The target is an RHS repeat domain-containing protein from Pseudomonas, possibly just one domain of it: ALLLRYDRKHIVAVDYQQFSPAANLDDAWNTVQTIVSYAYDPQHRLIEAQNAAGEAERYAYNEQNVIIERQLAGGASFYWEWEK

The starting design is a minibinder of 79 residues: QYYRRVSEAEKRRMGKISYEEFDARVDRLLREGDYESAQQLAFIYYAGKAEKEGRTDNLDIYFLRANIYIAYAEARRRQ

A model of the two together, with the target as the first chain:
């Protein structure tokens, strides 16, 4: 199962969980791994994603709030150009 | 903070809807100001796609696609 964790109405992390029987408590679900965590700017746009290895990607947006750059953990980037 | 657990059945069911239906649902939720539900739908949809494509070893990349899609959909809505 996937556990979506929220803060201020956005998803801030996703955990992979497995069920392991316990004494009839909701704590039977155990997090095997946090797959990813996220940071947002004050405009609620995704600006950073961190994986389980601690590697982080960063994202930039234009004035129309459309993504224009994805910077990988190693420093290389992908760029988008939008025709409007 | 709060959370939602997504079952394997829900993930699988959501991965079966068409892109067009997914896109329409996200657009409607964003027009209603319901960013939380729109983002949740995108995450479940792309988790289901990862499973359908046999790529559950790459879930972080599929969740990134969901977040990029939401940013794009929100920008499109503002036009």
């Amino acid at each position: 199962a996937l556990l979506l964790r929220y803060d201020r109405k956005h998803i801030v992390a996703v955990d992979y969980q497995q069920f392991s029987p316990a004494a009839n408590l909701d704590d039977a679900w155990n997090t095997v791994q946090t797959i990813v965590s996220y940071a947002y700017d004050p405009q609620h746009r995704l600006i950073e994603a961190q994986n389980a290895a601690g590697e982080a990607e960063r994202y930039a947006y234009n004035e129309q709030n459309v993504i224009i750059e994805r910077q990988l953990a190693g420093g290389a980037s992908f760029y988008w150009e939008w025709e409007k | 903070q709060y959370y939602r657990r997504v079952s394997e059945a829900e993930k699988r069911r959501m991965g079966k809807i068409s892109y067009e239906e997914f896109d329409a649902r996200v657009d409607r939720l964003l027009r209603e100001g319901d960013y939380e539900s729109a983002q949740q739908l995108a995450f479940i949809y792309y988790a289901g796609k990862a499973e359908k494509e046999g790529r559950t070893d790459n879930l972080d990349i599929y969740f990134l696609r969901a977040n990029i899609y939401i940013a794009y959909a929100e920008a499109r809505r503002r036009q």

The site lies mostly on the target's strands. A short binder strand pairs with the target's backbone at Leu2, Leu4 and Tyr6. The binder's third helix lies against target Ile11, Val14 and Tyr38, and its fourth runs from target Ile35 toward Val66 and Trp82.

Every structure and outcome here is a computed view of the interface, not a laboratory measurement. Each step makes one or two swaps in the binder and is compared with the parent sequence, the best design up to that point.

Is tyrosine in place of Phe43 good or bad for predicted binding? Bad. Phe43, on the third helix, rests against target Ile11, Val14 and Tyr38, while the tyrosine variant cannot be placed with confidence. The added hydroxyl may be costly to bury in this largely nonpolar patch.

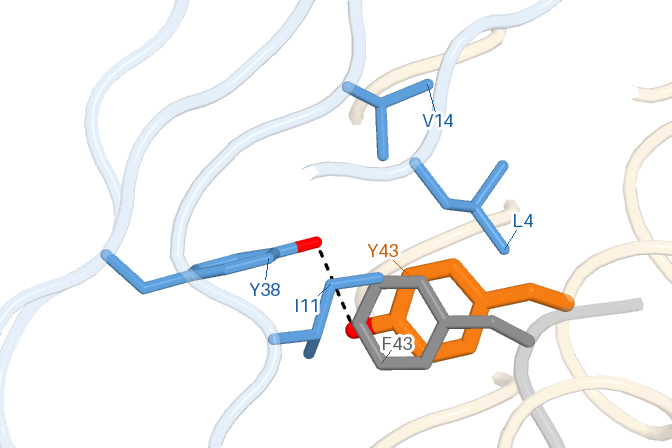
Tyrosine in place of Phe43 near target Ile11, Val14 and Tyr38, with the old side chain gray, the new one orange and target residues blue. Each close-up shows one of several predicted models, with close polar atoms joined by dashes; only those that persist from model to model count as bonds in the text.

Would a variant with histidine in place of Phe43 and valine in place of Ala47 bind more weakly than the parent sequence, or more strongly? More weakly, the prediction says. His43 keeps target Val14, adds Leu4 and hydrogen-bonds to Tyr38, but loses Ile11. Val47 meets target Leu2 and Tyr16, where alanine only grazed Leu2. Meanwhile, binder Tyr35 lets go of target His10, and binder Gln39 of target Ile11. Those losses may outweigh the gains, though neither swap can be singled out.

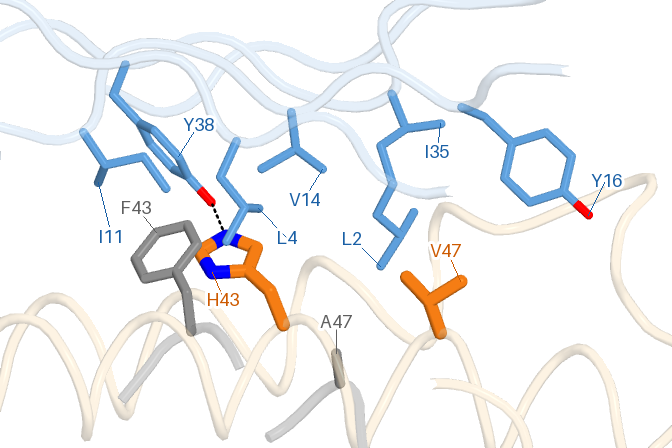
Histidine in place of Phe43 and valine in place of Ala47, with target Leu2, Leu4, Ile11, Val14, Tyr16 and Tyr38.

What does leucine in place of Ala75 do to the modelled strength of the complex? It weakens it greatly. Ala75, late in the fourth helix, touches Val66 in a target loop. With leucine no reliable arrangement emerges, so its particular branched shape may fit poorly here.

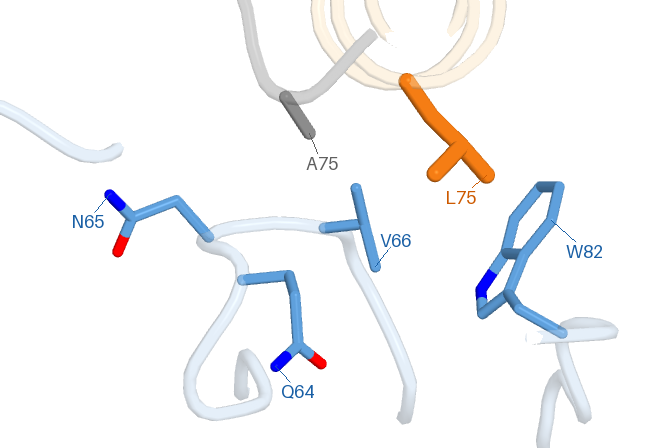
Leucine in place of Ala75, with target Asn65, Val66 and Trp82.

Good or bad for binding: serine in place of Tyr3? Good, by the prediction, and this variant becomes the parent sequence. On the binder's strand, serine lies against target Leu3 and Arg5, just as tyrosine did. The ring appears dispensable, but the unchanged partners do not explain the gain.

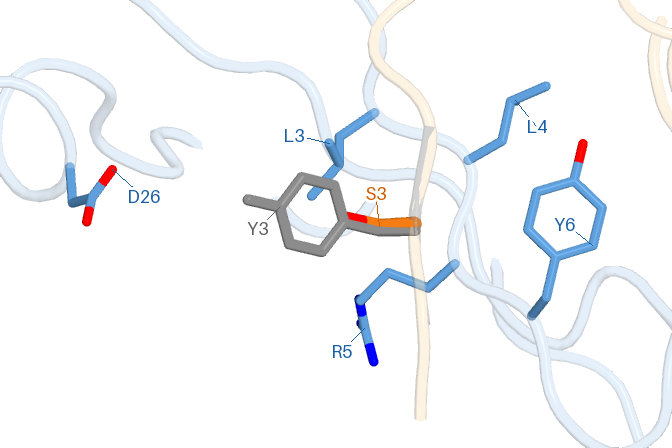
Serine in place of Tyr3, with target Leu3 and Arg5.

With leucine in place of Arg5 and asparagine in place of Gln39, should we expect weaker or stronger binding? Much weaker, and the binder's position becomes uncertain. Binder Arg5 lay along target Ala1, Leu3 and Trp29 and hydrogen-bonded to Gln17. Binder Gln39 bonded to target Tyr40 and the backbone of Ile11. Leucine's side chain cannot hydrogen-bond and asparagine has less reach than glutamine, so either could be responsible.

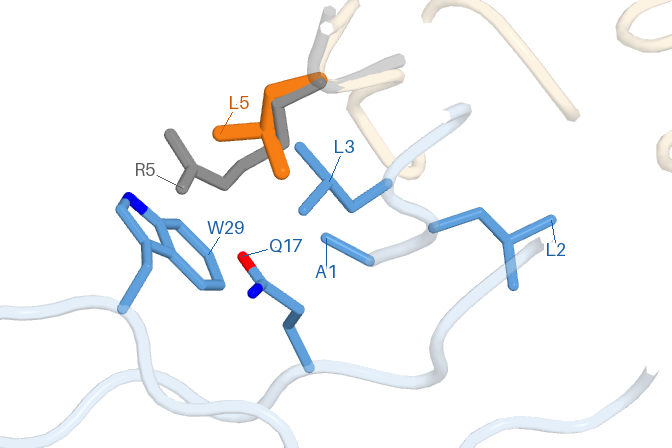
Leucine in place of Arg5, with target Ala1, Leu3, Gln17 and Trp29.

How does phenylalanine in place of Arg4 affect the complex? It sharply weakens predicted binding, leaving no dependable model. Arg4 pairs with target Leu4 through backbone hydrogen bonding, which phenylalanine could also supply, so the contacts leave this result unexplained.

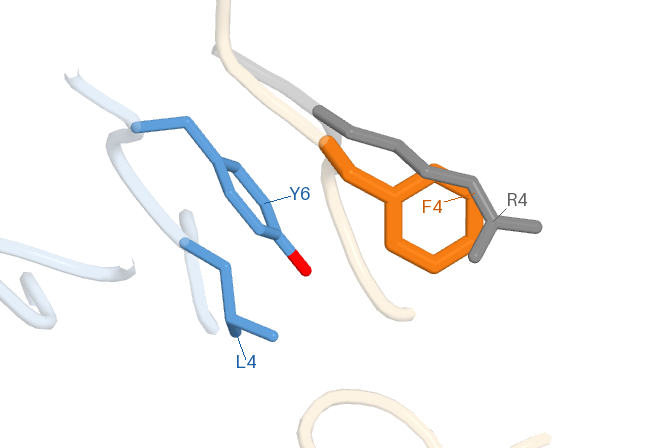
Phenylalanine in place of Arg4, with target Leu4 and Tyr6.

Is asparagine in place of Tyr35 good or bad for binding? Very bad, as computed, with no clear placement for the binder. Tyr35, on the third helix, leans on target His10. An aromatic ring offers histidine a broad surface that a short amide probably cannot match.

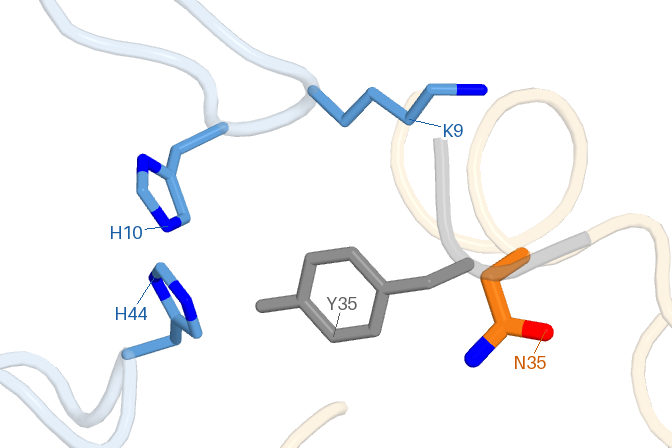
Asparagine in place of Tyr35, with target Lys9 and His10.

Would isoleucine in place of Ser3 make a weaker or a stronger binder? Far weaker, the model suggests, and it finds no convincing fit. Serine sits against target Leu3 and Arg5. Isoleucine generally suits strands and leucine neighbors, but here a branched, wholly nonpolar side chain may be less welcome than the hydroxyl-bearing serine or tyrosine.

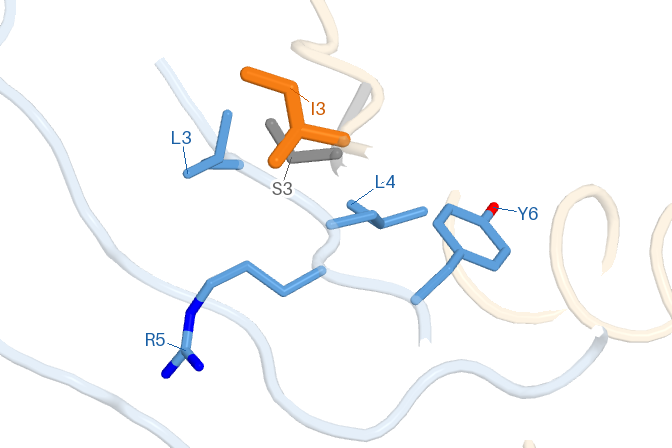
Isoleucine in place of Ser3, with target Leu3 and Arg5.

What does tryptophan in place of Phe43 do to predicted affinity? It lowers it steeply, and the complex is no longer modelled with confidence. The larger ring system may crowd target Ile11, Val14 and Tyr38. Taken with tyrosine and histidine, this suggests a patch suited to a plain, nonpolar ring of phenylalanine's size.

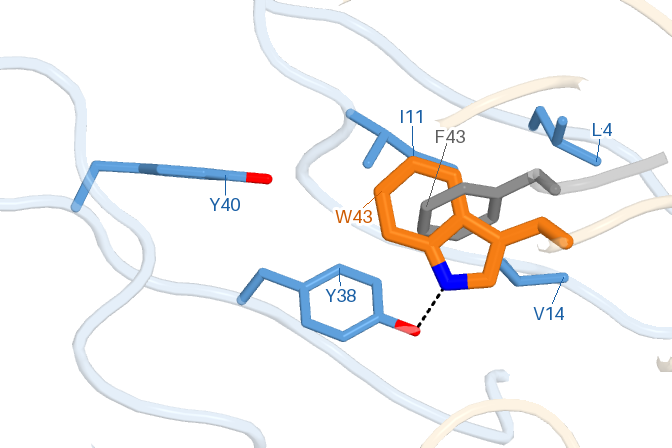
Tryptophan in place of Phe43, with target Ile11, Val14 and Tyr38.

Good or bad for binding: glycine in place of Ala47? Very bad in the prediction, which settles on no trustworthy arrangement. Ala47 only brushes target Leu2, so lost contact seems too small a cause. Glycine's flexibility may instead unsettle the third helix, which carries binder Gln39 and Phe43.

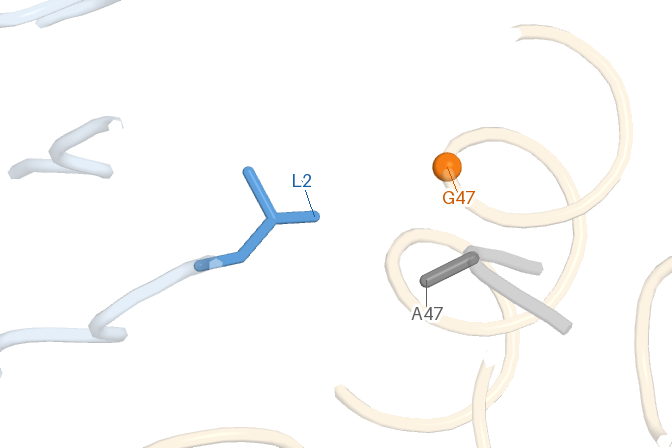
Glycine in place of Ala47, with target Leu2.

Would methionine in place of Gln1, together with phenylalanine in place of Arg5, bind more weakly or more strongly than the parent sequence? Much more weakly, as modelled. Met1 still touches target Asp7 but lacks the backbone hydrogen bond that glutamine made to target Tyr6. Phe5 keeps target Ala1 and Trp29 while losing Leu3 and the bond to Gln17. The strand seems less well anchored, though the blame cannot be divided between the swaps.

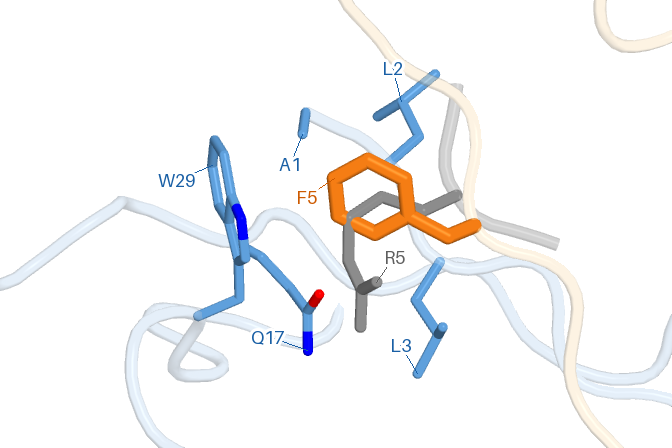
Phenylalanine in place of Arg5, with target Ala1, Leu3, Gln17 and Trp29.

What do valine in place of Glu8 and alanine in place of Leu59 do to the complex? They greatly weaken predicted binding and leave its geometry in doubt. Glu8, in the first helix, scarcely reaches target Ala1, while Leu59, in the fourth, rests on target Ile35. Trimming leucine may sacrifice that hydrophobic contact, but valine, which suits helices poorly, could also contribute.

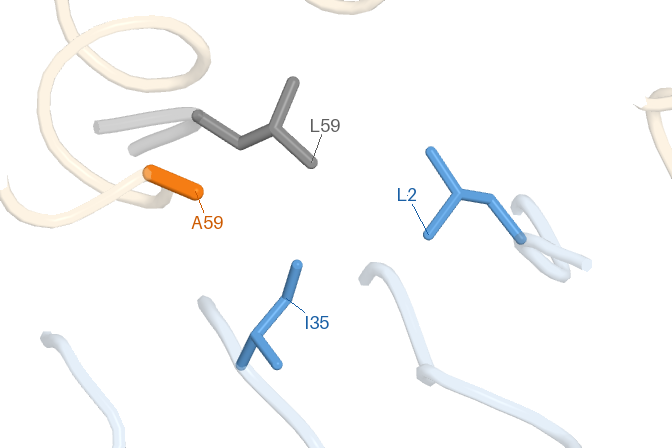
Alanine in place of Leu59, with target Leu2 and Ile35.

Is glutamate in place of Arg4 good or bad for predicted binding? Very bad, with no credible placement. The swap reverses the charge at a position that pairs with target Leu4 through the backbone. As with phenylalanine, that contact does not reveal why the side chain matters.

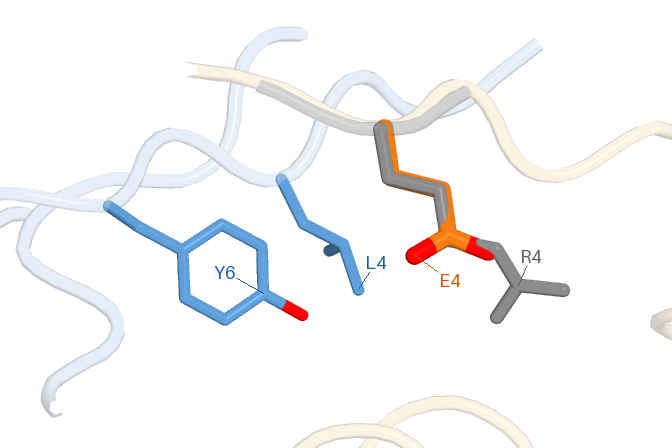
Glutamate in place of Arg4, with target Leu4 and Tyr6.

With glutamate in place of Ser3 and alanine in place of Glu8, is binding expected to be weaker or stronger? Far weaker, and the model cannot say where the binder sits. Ser3 touched target Leu3 and Arg5, and Glu8 hardly met the target. A salt bridge from Glu3 to the target's arginine looks plausible on paper, but nothing here supports it, and either swap could account for the decline.

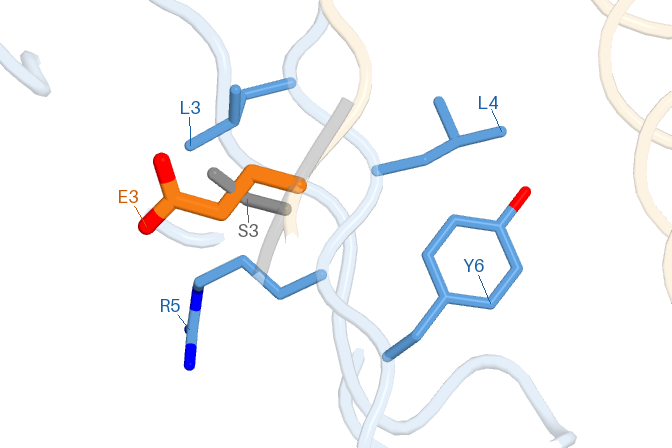
Glutamate in place of Ser3, with target Leu3 and Arg5.

What does leucine in place of Phe63 do to the computed strength of the complex? Nothing notable, so the parent sequence stays. On the fourth helix, leucine keeps phenylalanine's contact with target Val14, adds Val36 and hydrogen-bonds through its backbone to Tyr38. Its neighbors adjust: binder Leu59 gains target Leu2, binder Asp60 gains target Asn51, and binder Ile68 trades target Ile67 for Tyr59, which binder Leu64 releases. Either hydrophobic side chain seems to serve.

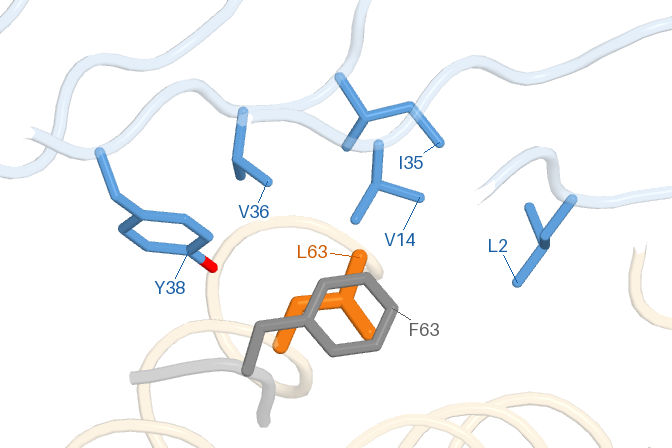
Leucine in place of Phe63, with target Val14, Val36 and Tyr38.

Good or bad for binding: glycine in place of Asp60 plus leucine in place of Ile68? Very bad, according to the prediction. Asp60 lightly touched target Ile35 and Asn51, and glycine only skims Ile35. Ile68 lay against target Ile67 and Trp80, whereas leucine meets Tyr59 instead. Binder Phe63 picks up target Val36, but that evidently does not compensate. A looser fourth helix, the lost hydrophobic contacts, or both may be the cause.

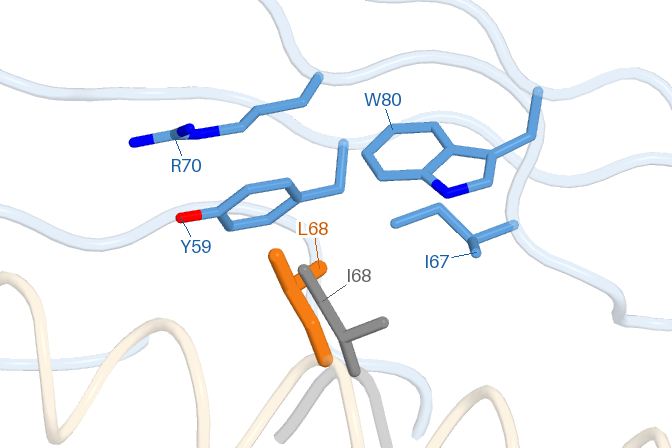
Leucine in place of Ile68, with target Tyr59, Ile67 and Trp80.

Would tyrosine in place of Arg4, with asparagine in place of Leu64, bind more weakly or more strongly than the parent sequence? Much more strongly, the model predicts, and both swaps are carried forward. Tyr4 retains the backbone pairing with target Leu4. Where Leu64 rested on target Tyr59 and Arg70, Asn64 hydrogen-bonds to target Tyr38 through both side chain and backbone. Binder Phe43 gains target Leu4 and binder Asp60 bonds to target Asn51, while binder Ile68 leaves target Ile67.

A small amide is a natural partner for a tyrosine hydroxyl and may help seat the helix. Still, neither swap is tested alone, and the contacts do not show why tyrosine is accepted at position 4 here when phenylalanine alone fares so poorly.

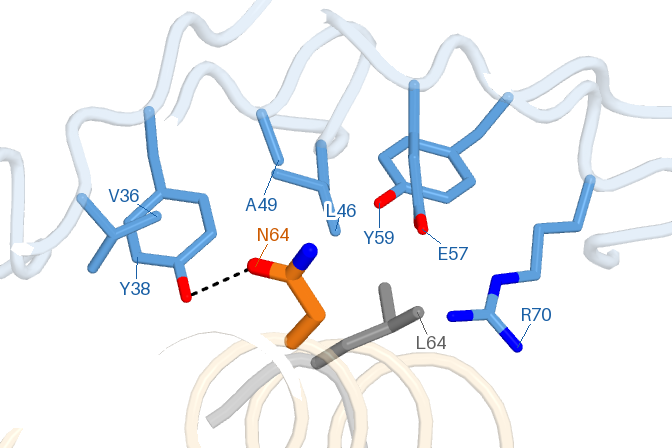
Asparagine in place of Leu64, with target Tyr38, Tyr59 and Arg70.

What do valine in place of Ala71 and methionine in place of Ala75 do to predicted binding? Very little, and neither is kept. Val71 adds target Leu46 to alanine's contact with Ile67. Met75 keeps target Val66 and gains Tyr61 and Ile67 but loses Trp82, while binder Gln1 slips off target Asp7. Extra hydrophobic contact brings no clear benefit. In this setting, flexible methionine is tolerated where leucine earlier was not, so size alone probably does not govern position 75.

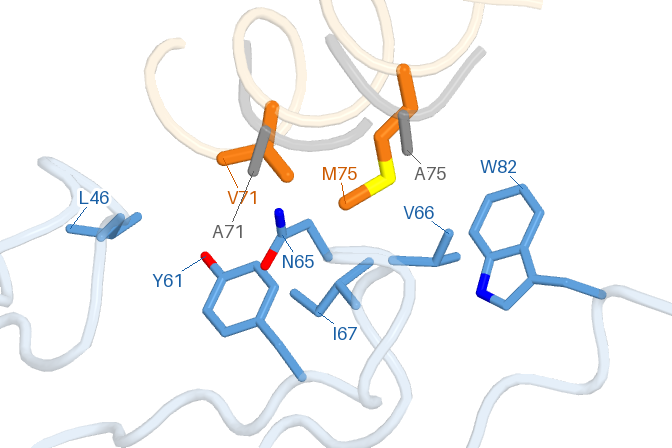
Valine in place of Ala71 and methionine in place of Ala75, with target Leu46, Tyr61, Val66, Ile67 and Trp82.

The best design overall carries serine in place of Tyr3, tyrosine in place of Arg4 and asparagine in place of Leu64. Its interface is confidently modelled, and it is predicted to bind far better than the start.

Its sequence is: QYSYRVSEAEKRRMGKISYEEFDARVDRLLREGDYESAQQLAFIYYAGKAEKEGRTDNLDIYFNRANIYIAYAEARRRQ

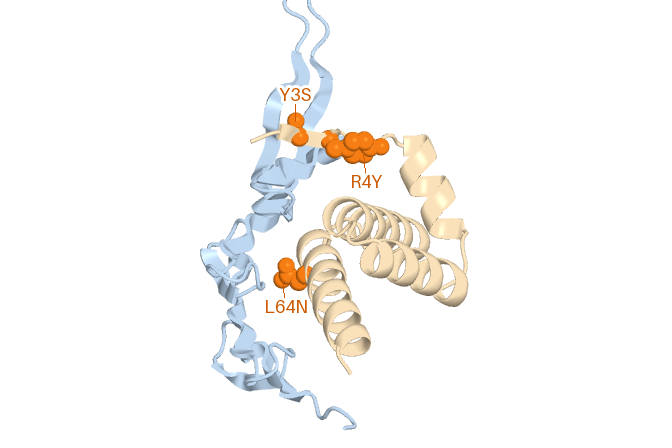
The whole final complex, with the target pale blue, the binder pale orange and the side chains that differ from the start as orange spheres.

For this target, the predictions favor a binder strand paired with target Leu2, Leu4 and Tyr6, with small, polar serine at binder position 3. They favor the long, hydrogen-bonding arginine at position 5, beside target Gln17 and Trp29, although it is only ever replaced alongside another swap.

On the third helix, they favor aromatic Tyr35 against target His10, Gln39 reaching target Ile11 and Tyr40, phenylalanine at position 43 on the patch around target Val14, and helix-friendly alanine at 47. On the fourth, they favor hydrophobic side chains at 59, 63 and 68, with polar Asp60 and Asn64 bonding to target Asn51 and Tyr38. Of these, only position 63 is varied alone, and Asn64 is best kept together with Tyr4.

The predictions argue against isoleucine at binder position 3, phenylalanine or glutamate at 4, asparagine at 35, tyrosine or tryptophan at 43, glycine at 47 and leucine at 75. Added contacts are not enough by themselves to improve predicted binding, especially when existing ones are lost.